# Nanobody design against an HK97 gp10 family phage protein

A helical surface that mixes charged and hydrophobic side chains poses a chemical problem: a binder has to cover nonpolar groups without burying unpaired charges. The target here, an HK97 gp10 family phage protein from Actinomycetota, presents such a site. All structures and binding effects below are computed, and would need confirming by experiment.

Target sequence, possibly a single domain: MSNERSQREQDARRRLDMVAAAARNESAAAQVLVDEFVAEAKRRGLRPEPLQAVLLNGTRVKSDQEGWYLNSRRTLAIAPDGRFFQLLATGSFLTRFTGVRLHPSPPPIEVGRGGRDGETGDLKDFLARTLDEYSRRQA

Starting nanobody (VHH): QVQLVESGGALVQPGGSLRLSCAASGFIRNFALIRWYRQAPGKEREWVAGMTGLFGRTSYEDSVKGRFTISRDDARNTVYLQMNSLKPEDTAVYYCNVLGRGEYWGQGTQVTVSS

The predicted pose of the binder on its target:
């Protein structure tokens, strides 16, 4: 085979390797969007608020985190340090008194992908709407 | 799943201008980062310009700042790199890159700056 053909194959392989290494984590891409949101929220002086979790029975309970809610159902939030939280939690009757410790989860590029709730869409649209809503509310 | 196709690469004299296009199928509105890279013969690929997904903020490698402009047309699902004041050092294969649900690359388009 010609040198040009072998060189093109090596070049294509190098490009594929770079794509695979950089793309192996969808949540890393989503984190870029989250970090852009946090930087802008801080630039605008948007104050985070205490976050509540939602138990499976619908009860809201206090948590150990503060941040900005991303959706109208208040089931997703971002903390000022860039951590992403899903706010649905399991708990006992004592959880109403103790609250819950939230654990961060990897952010998705699309909210609600594969889920059956009614709130789905591109993460970046939720982020942009959230910035506008908090800006208006705290102005 | 997403395909990127670059076009617009050409032979141009020093001081000239070119506009590269990167047409995407599907996903471009749901991206975190759009970038242009280039690779000159015998050199490593280098980042040239980028645009963020949320606010469209742009950034540039120092050597192209002020000469190159990244932009996009959402209606056409296309990203552009406007290259002005081209120099022989800009000779390279230029690649479009989109970071979103996955990372996607185009096949590249050759830009040659030579008198």
């Amino acid at each position: 085979m010609s040198n040009e053909r072998s060189q093109r194959e090596q070049d294509a392989r190098r490009r594929l390797d770079m794509v695979a290494a950089a793309a192996r984590n969808e949540s890393a891409a989503a984190q870029v969007l989250v970090d852009e949101f946090v930087a802008e929220a801080k630039r605008r002086g948007l104050r985070p608020e205490p976050l509540q979790a939602v138990l499976l029975n619908g009860t809201r309970v206090k948590s150990d985190q503060e941040g900005w809610y991303l959706n109208s159902r208040r089931t997703l939030a971002i903390a000022p340090d860039g951590r992403f939280f899903q706010l649905l939690a399991t708990g006992s009757f004592l959880t109403r008194f103790t609250g819950v410790r939230l654990h961060p989860s990897p952010p998705p590029i699309e909210v609600g992908r594969g889920g059956r709730d009614g709130e789905t869409g591109d993460l970046k649209d939720f982020l942009a709407r959230t910035l506008d809503e908090y800006s208006r509310r705290q102005a | 799943q997403v395909q990127l196709v670059e076009s617009g690469g050409a032979l141009v004299q020093p001081g000239g201008s070119l506009r590269l296009s990167c047409a995407a199928s599907g996903f471009i509105r749901n991206f975190a980062l759009i970038r242009w890279y280039r690779q000159a013969p015998g050199k490593e690929r280098e980042w040239v310009a980028g645009m963020t997904g949320l606010f469209g903020r742009t950034s540039y490698e120092d050597s192209v700042k002020g000469r190159f402009t990244i932009s996009r047309d959402d209606a056409r699902n296309t990203v552009y790199l406007q290259m002005n004041s081209l120099k022989p050092e800009d000779t390279a294969v230029y690649y479009c890159n989109v970071l979103g649900r996955g990372e996607y690359w185009g096949q590249g388009t050759q830009v040659t700056v030579s008198s």

Numbering is sequential along each chain and follows no antibody scheme. Each mutant is made from the working design, the best so far, which is initially the starting nanobody.

## The CDR2 tip

The first mutant is L54Y/F55L. Binder L54 lies against target E36, F37, K124, L127 and A128, and binder F55 against target E36, E40 and L131. Both form backbone hydrogen bonds with E36. Scoring the pair suggests much poorer binding, so it is dropped. No reliable complex emerges. Tyrosine may be too bulky at 54, but either substitution could be responsible.

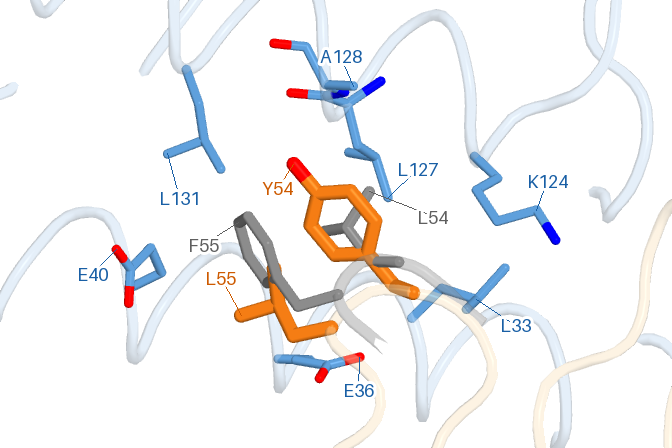
L54Y/F55L, with old side chains in gray, new ones in orange and target residues, including E36, L127 and L131, in blue. Here and below, any dashes link polar atoms that lie close in one sampled model; the text counts only contacts that most of the models share.

L54R/F55L replaces the same two contact residues. If the binder is given this pair, it will likely bind far worse, and the starting design stays. The binding mode is again uncertain. Arginine would bring a positive charge close to target K124 and its hydrophobic neighbors, though the shared F55L could also explain both results.

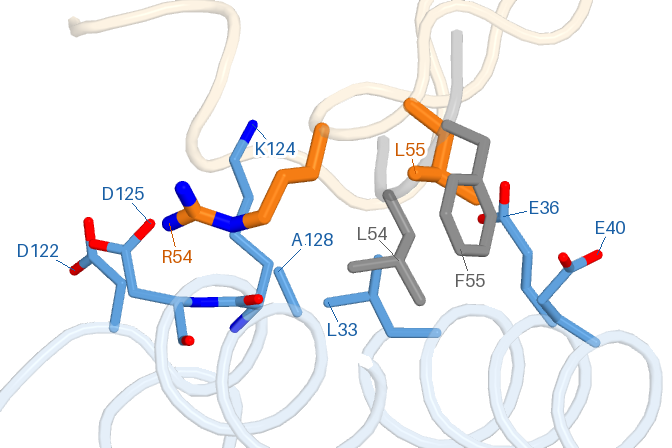
L54R/F55L laid onto the earlier pose, near target E36, E40 and K124.

## The rim and the CDR1 and CDR2 contacts

L33Y/E103Y changes two binder residues that have no consistent contact with the target. With these substitutions, the binder may well bind more avidly, and on that prediction the mutant becomes the working design. Binder Y33 still has no regular partner, while Y103 grazes target N25. Binder N30 gains contact with target I109, and binder A32 loses target L33. Removing a negative charge near an acid-rich surface may help, but neither substitution is tested alone.

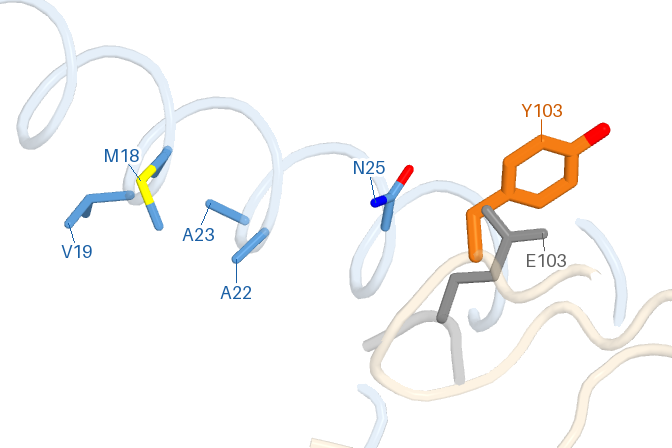
E103Y beside target M18, A22 and N25.

F55Y/Y103E adds a hydroxyl to the ring lying on target E36, E40 and L131, and reverts the tyrosine beside target N25. Scoring it suggests poorer binding, so the working design stands. Binder Y55 hydrogen-bonds to target R44 and keeps the backbone bond to E36, but no longer rests against that glutamate. Binder E103 has no lasting contact, and binder N30 and A32 return to their starting contacts. The reversion may account for the loss, and the new hydrogen bond is not enough to make the pair favorable.

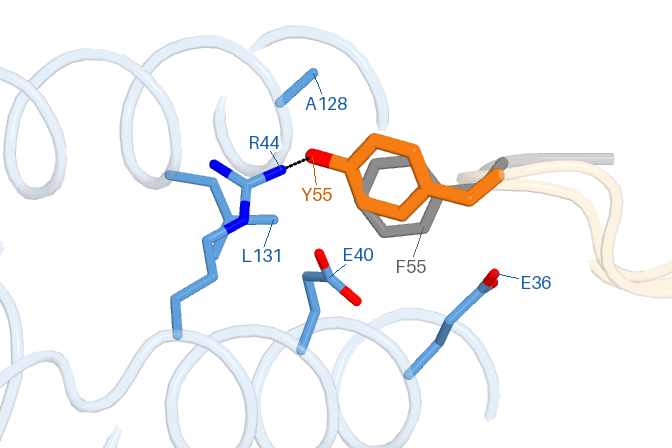
F55Y among target E36, E40, R44 and L131.

In N30S/G53I, the outgoing binder N30 touches target I109 and hydrogen-bonds to target D122, while binder G53 makes a backbone hydrogen bond to target K124. Given this pair, the binder is expected to bind far worse, and neither change is kept. The mutant cannot be placed reliably. Serine may be too short to reach D122, or isoleucine may distort a turn that suits glycine.

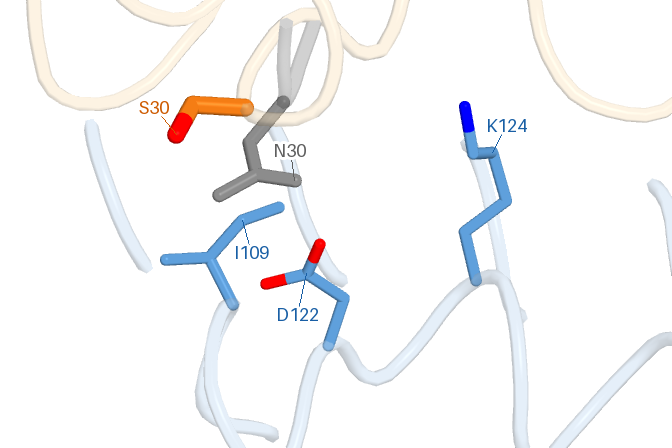
N30S near target I109, D122 and K124.

A32P replaces the binder alanine that sits against target A29 and V32. With proline here, the binder is predicted to bind far less avidly, so alanine stays. There is no dependable pose to inspect. Proline restricts the backbone, removes its amide hydrogen and adds bulk, any of which could upset a close approach to the helix.

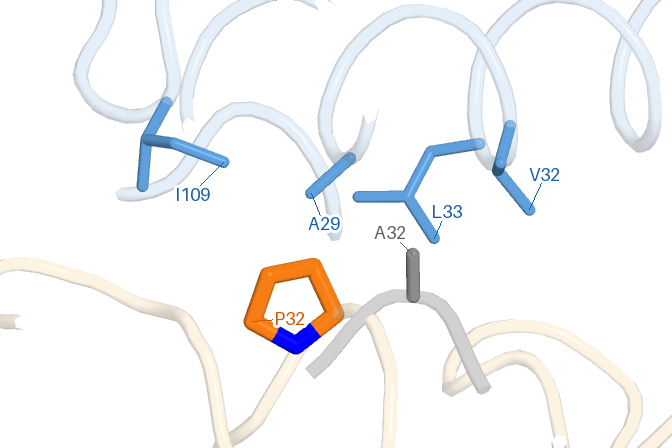
A32P facing target A29, V32 and L33.

## The groove between the target helices

L54I/G100A alters binder L54, now nestled among target E36, F37, K124 and L127, and binder G100, which skims target N25, E26, A29 and I109. Scoring the pair suggests essentially unchanged binding, and it is not adopted. Binder I54 keeps the backbone bond to E36 and touches target L33, E36 and L127, while binder A100 skims N25 and A29. Binder G53 gains a backbone bond to E36, and binder R72 is no longer close to the like charge of target K124. A similarly sized aliphatic residue seems acceptable here, with gains offsetting losses.

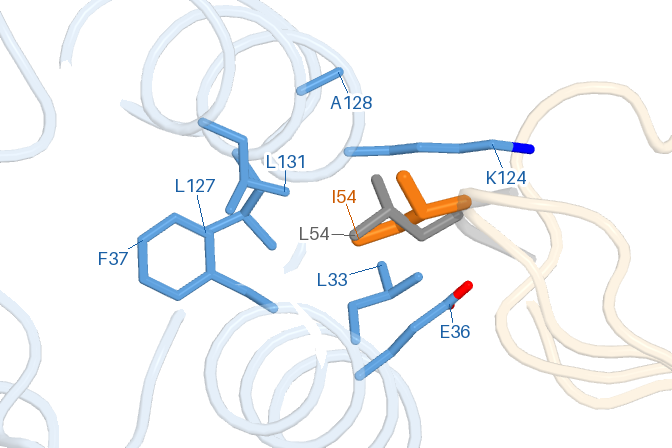
L54I among target L33, E36, F37 and L127.

F55K/Y103H replaces the binder ring on target E36, E40 and L131, along with the one near target N25. If the binder is given both changes, it is expected to bind much worse, so both rings stay. Its position on the target is unresolved. Lysine might look suited to the glutamates, but it would cover L131 less well than phenylalanine. The histidine's share of the loss is unknown.

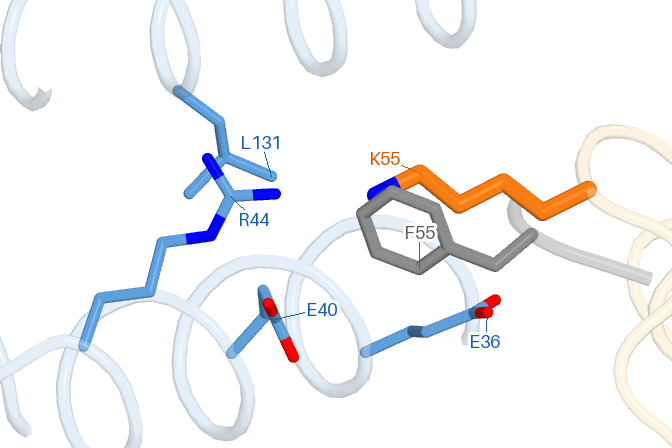
F55K laid onto the earlier pose, near target E36, E40, R44 and L131.

L54W changes only the leucine held among target E36, F37, K124 and L127. With tryptophan, the modelled binder binds far less avidly, and leucine is retained. No trustworthy complex results. Since isoleucine can be accommodated, the indole is probably too large for the groove.

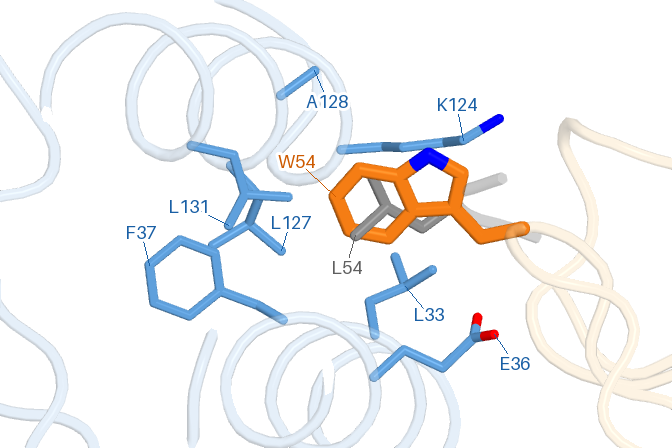
L54W among target E36, F37, K124 and L127.

A32W/L54R replaces that same leucine and the binder alanine facing target A29 and V32. Scoring this mutant suggests much poorer binding, and it is set aside. Its contacts cannot be assigned. Crowding at 32 and a buried charge at 54 are both plausible causes.

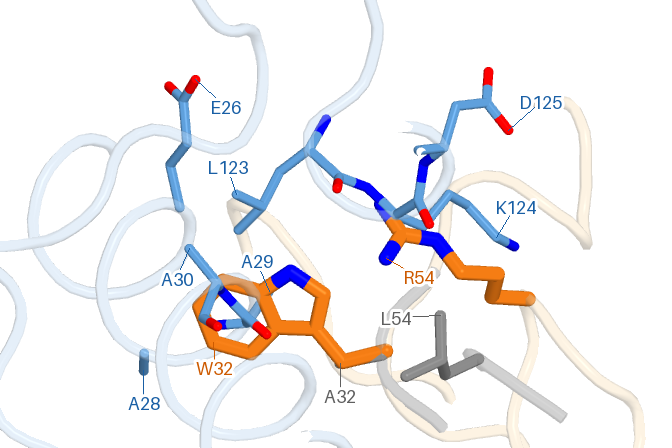
A32W/L54R laid onto the earlier pose, with target E26, A29, K124 and D125.

## Loop contacts along the target helix

L99T changes the CDR3 leucine that rests on target A29. Given threonine, the binder is predicted to bind far worse, so leucine remains. Binder T99 only brushes A29, although binder Y33 now meets target V32. The shorter, polar, β-branched side chain probably cannot cover this small nonpolar patch.

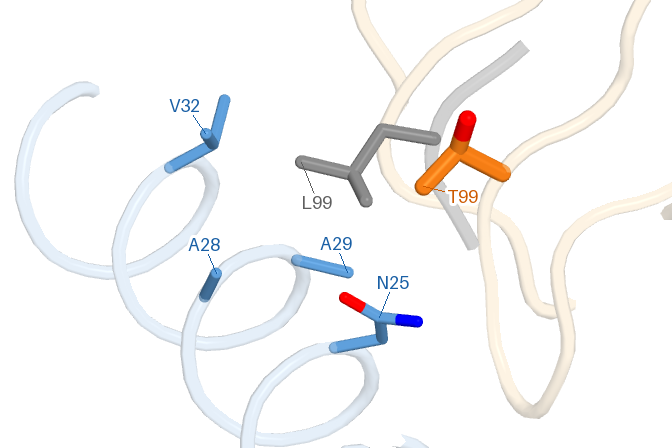
L99T opposite target N25, A28, A29 and V32.

G56L/Y103D changes two peripheral binder residues, in light contact with target E36 and N25 respectively. With this pair, the binder may well bind less avidly, a prediction that leaves the working design in place. Binder L56 still only grazes E36, binder D103 has no stable contact, and binder R101 shifts from target I109 toward target R113. As with Y103E, an acid at 103 accompanies a loss, though another substitution again clouds the cause.

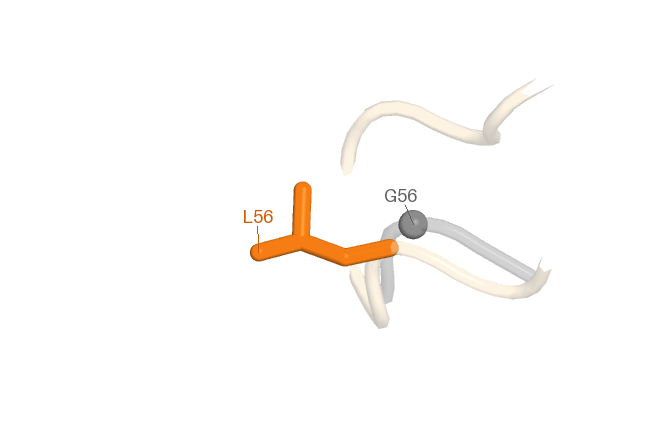
G56L, with no target residue near enough to be drawn.

L54N/G102N puts asparagine in place of the groove leucine and of a binder glycine that skims target N25. Scoring it suggests much poorer binding, and it is discarded. The model gives no clear binding mode. An amide is probably a poor match for target F37 and L127, although losing the glycine could also disturb CDR3.

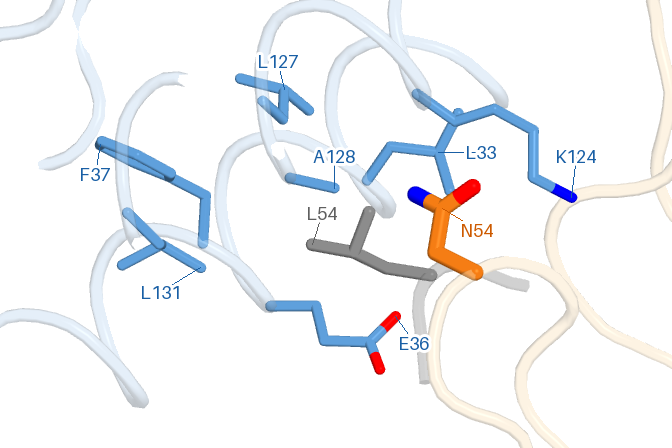
L54N laid onto the earlier pose, among target E36, F37 and L127.

L99I swaps the leucine on target A29 for its isomer. If the binder is given isoleucine, it is expected to bind far worse, so the change is not kept. Binder I99 makes no sustained contact, and binder A32 loses target V32. Hydrophobicity hardly changes, which points to shape: like threonine, isoleucine branches next to the backbone.

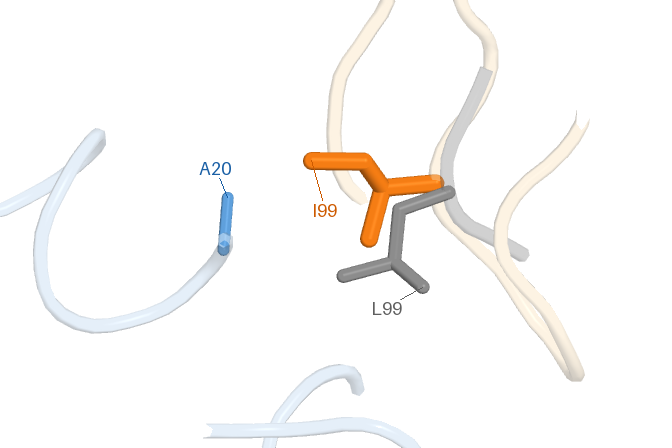
L99I near target A20, with the old binder laid onto the new pose.

Y33F/L99F replaces binder Y33, which has no regular partner, and the same leucine on target A29. With both phenylalanines, the binder is predicted to bind about as before, and the working design is unchanged. Binder F33 remains unengaged, while F99 spreads over target N25, A28 and A29. Phenylalanine, like leucine, branches farther from the backbone, which may preserve its reach.

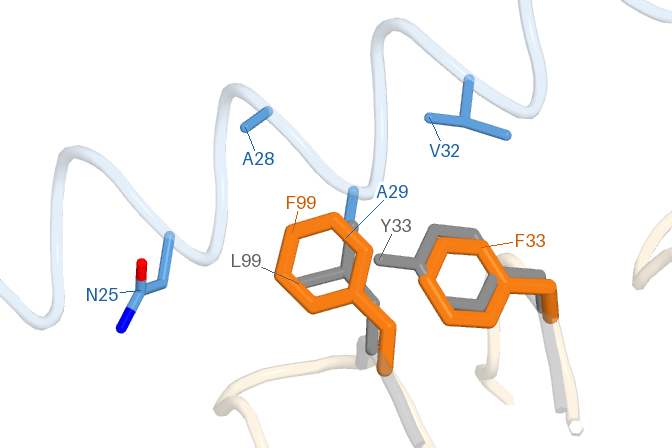
Y33F/L99F with target N25, A28, A29 and V32.

G56S/L99I changes the binder glycine at the edge of target E36 and the leucine on target A29. Scoring the pair suggests much poorer binding, so it is dropped. Binder S56 only brushes E36, and I99 again lacks a lasting contact. L99I alone is enough to explain a loss of this size.

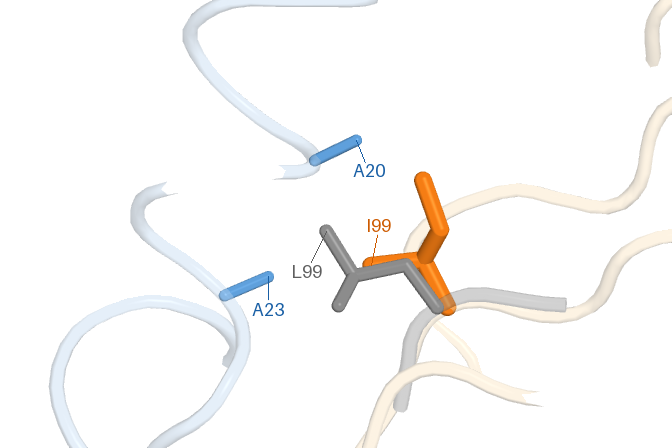
L99I near target A20 and A23, with the old binder laid onto the new pose.

A32G removes the binder methyl group that meets target A29 and V32. Given glycine, the binder is predicted to bind better, and this mutant becomes the working design. Binder G32 lightly touches target A29, V32 and L33, and binder L99 gains contact with target N25. Less bulk may let the loops settle against the helix, consistent with the losses in the proline and tryptophan mutants.

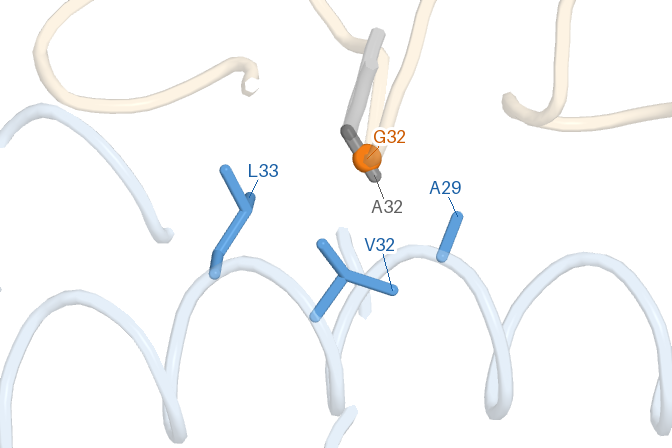
A32G facing target A29, V32 and L33.

L54I/R101Y alters the groove leucine and binder R101, which forms a salt bridge with target E110 while lying near target R113. With this pair, the binder is expected to bind far less avidly, and neither change is carried forward. No reliable pose is found. The earlier tolerance of I54 points to loss of the salt bridge, although that mutant also had alanines at binder positions 32 and 100.

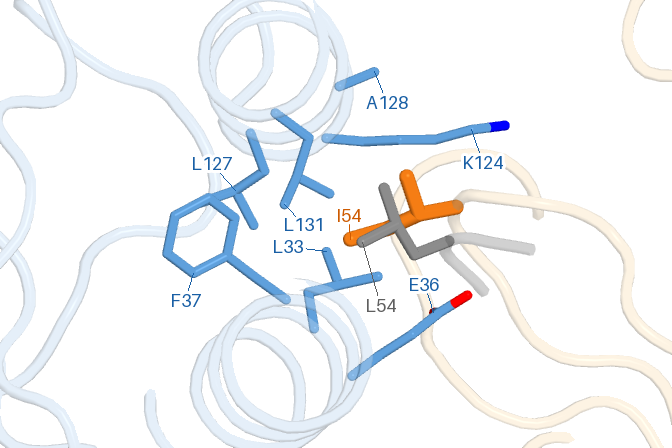
L54I with target L33, E36, F37, K124 and L127.

## The whole interface

The best design overall is A32G/L33Y/E103Y. It is predicted to bind far better than the start, with moderate confidence in the modelled interface.

Final sequence: QVQLVESGGALVQPGGSLRLSCAASGFIRNFGYIRWYRQAPGKEREWVAGMTGLFGRTSYEDSVKGRFTISRDDARNTVYLQMNSLKPEDTAVYYCNVLGRGYYWGQGTQVTVSS

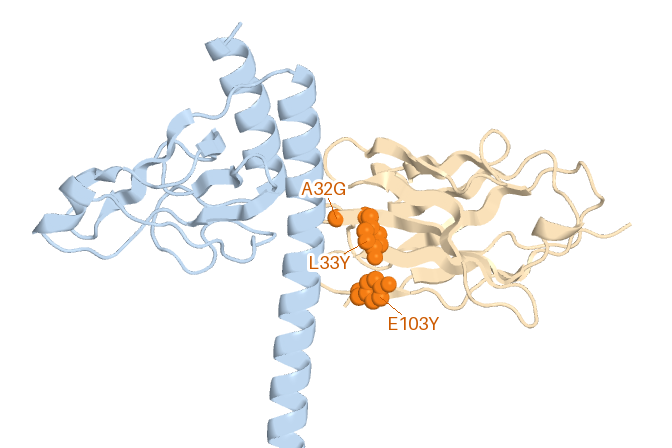
The final complex, with the target in pale blue, the binder in pale orange and A32G/L33Y/E103Y as orange spheres.

The predictions favor a hydrophobic CDR2 tip, with a leucine-sized aliphatic residue at binder position 54 and phenylalanine at 55, both hydrogen-bonded through the backbone to target E36. Along the helix, they favor glycine at binder position 32 and leucine or phenylalanine at 99. Tyrosines at 33 and 103 are favored as a pair, with indirect evidence pointing to 103.

Polar contacts surround this core. Binder R29 pairs with target D122 and D125, binder R57 with target E40, and binder R101 with target E110. Binder N30, T52 and G53 hydrogen-bond to target D122, E36 and K124 respectively. None of these binder residues is varied alone, so the case for keeping them rests mainly on the modelled structure.

The clearest things to avoid in the binder are tryptophan at 54, proline at 32 and β-branched residues at 99. Less directly, the predictions also disfavor polar or charged residues at 54 and 55, and acids at 103.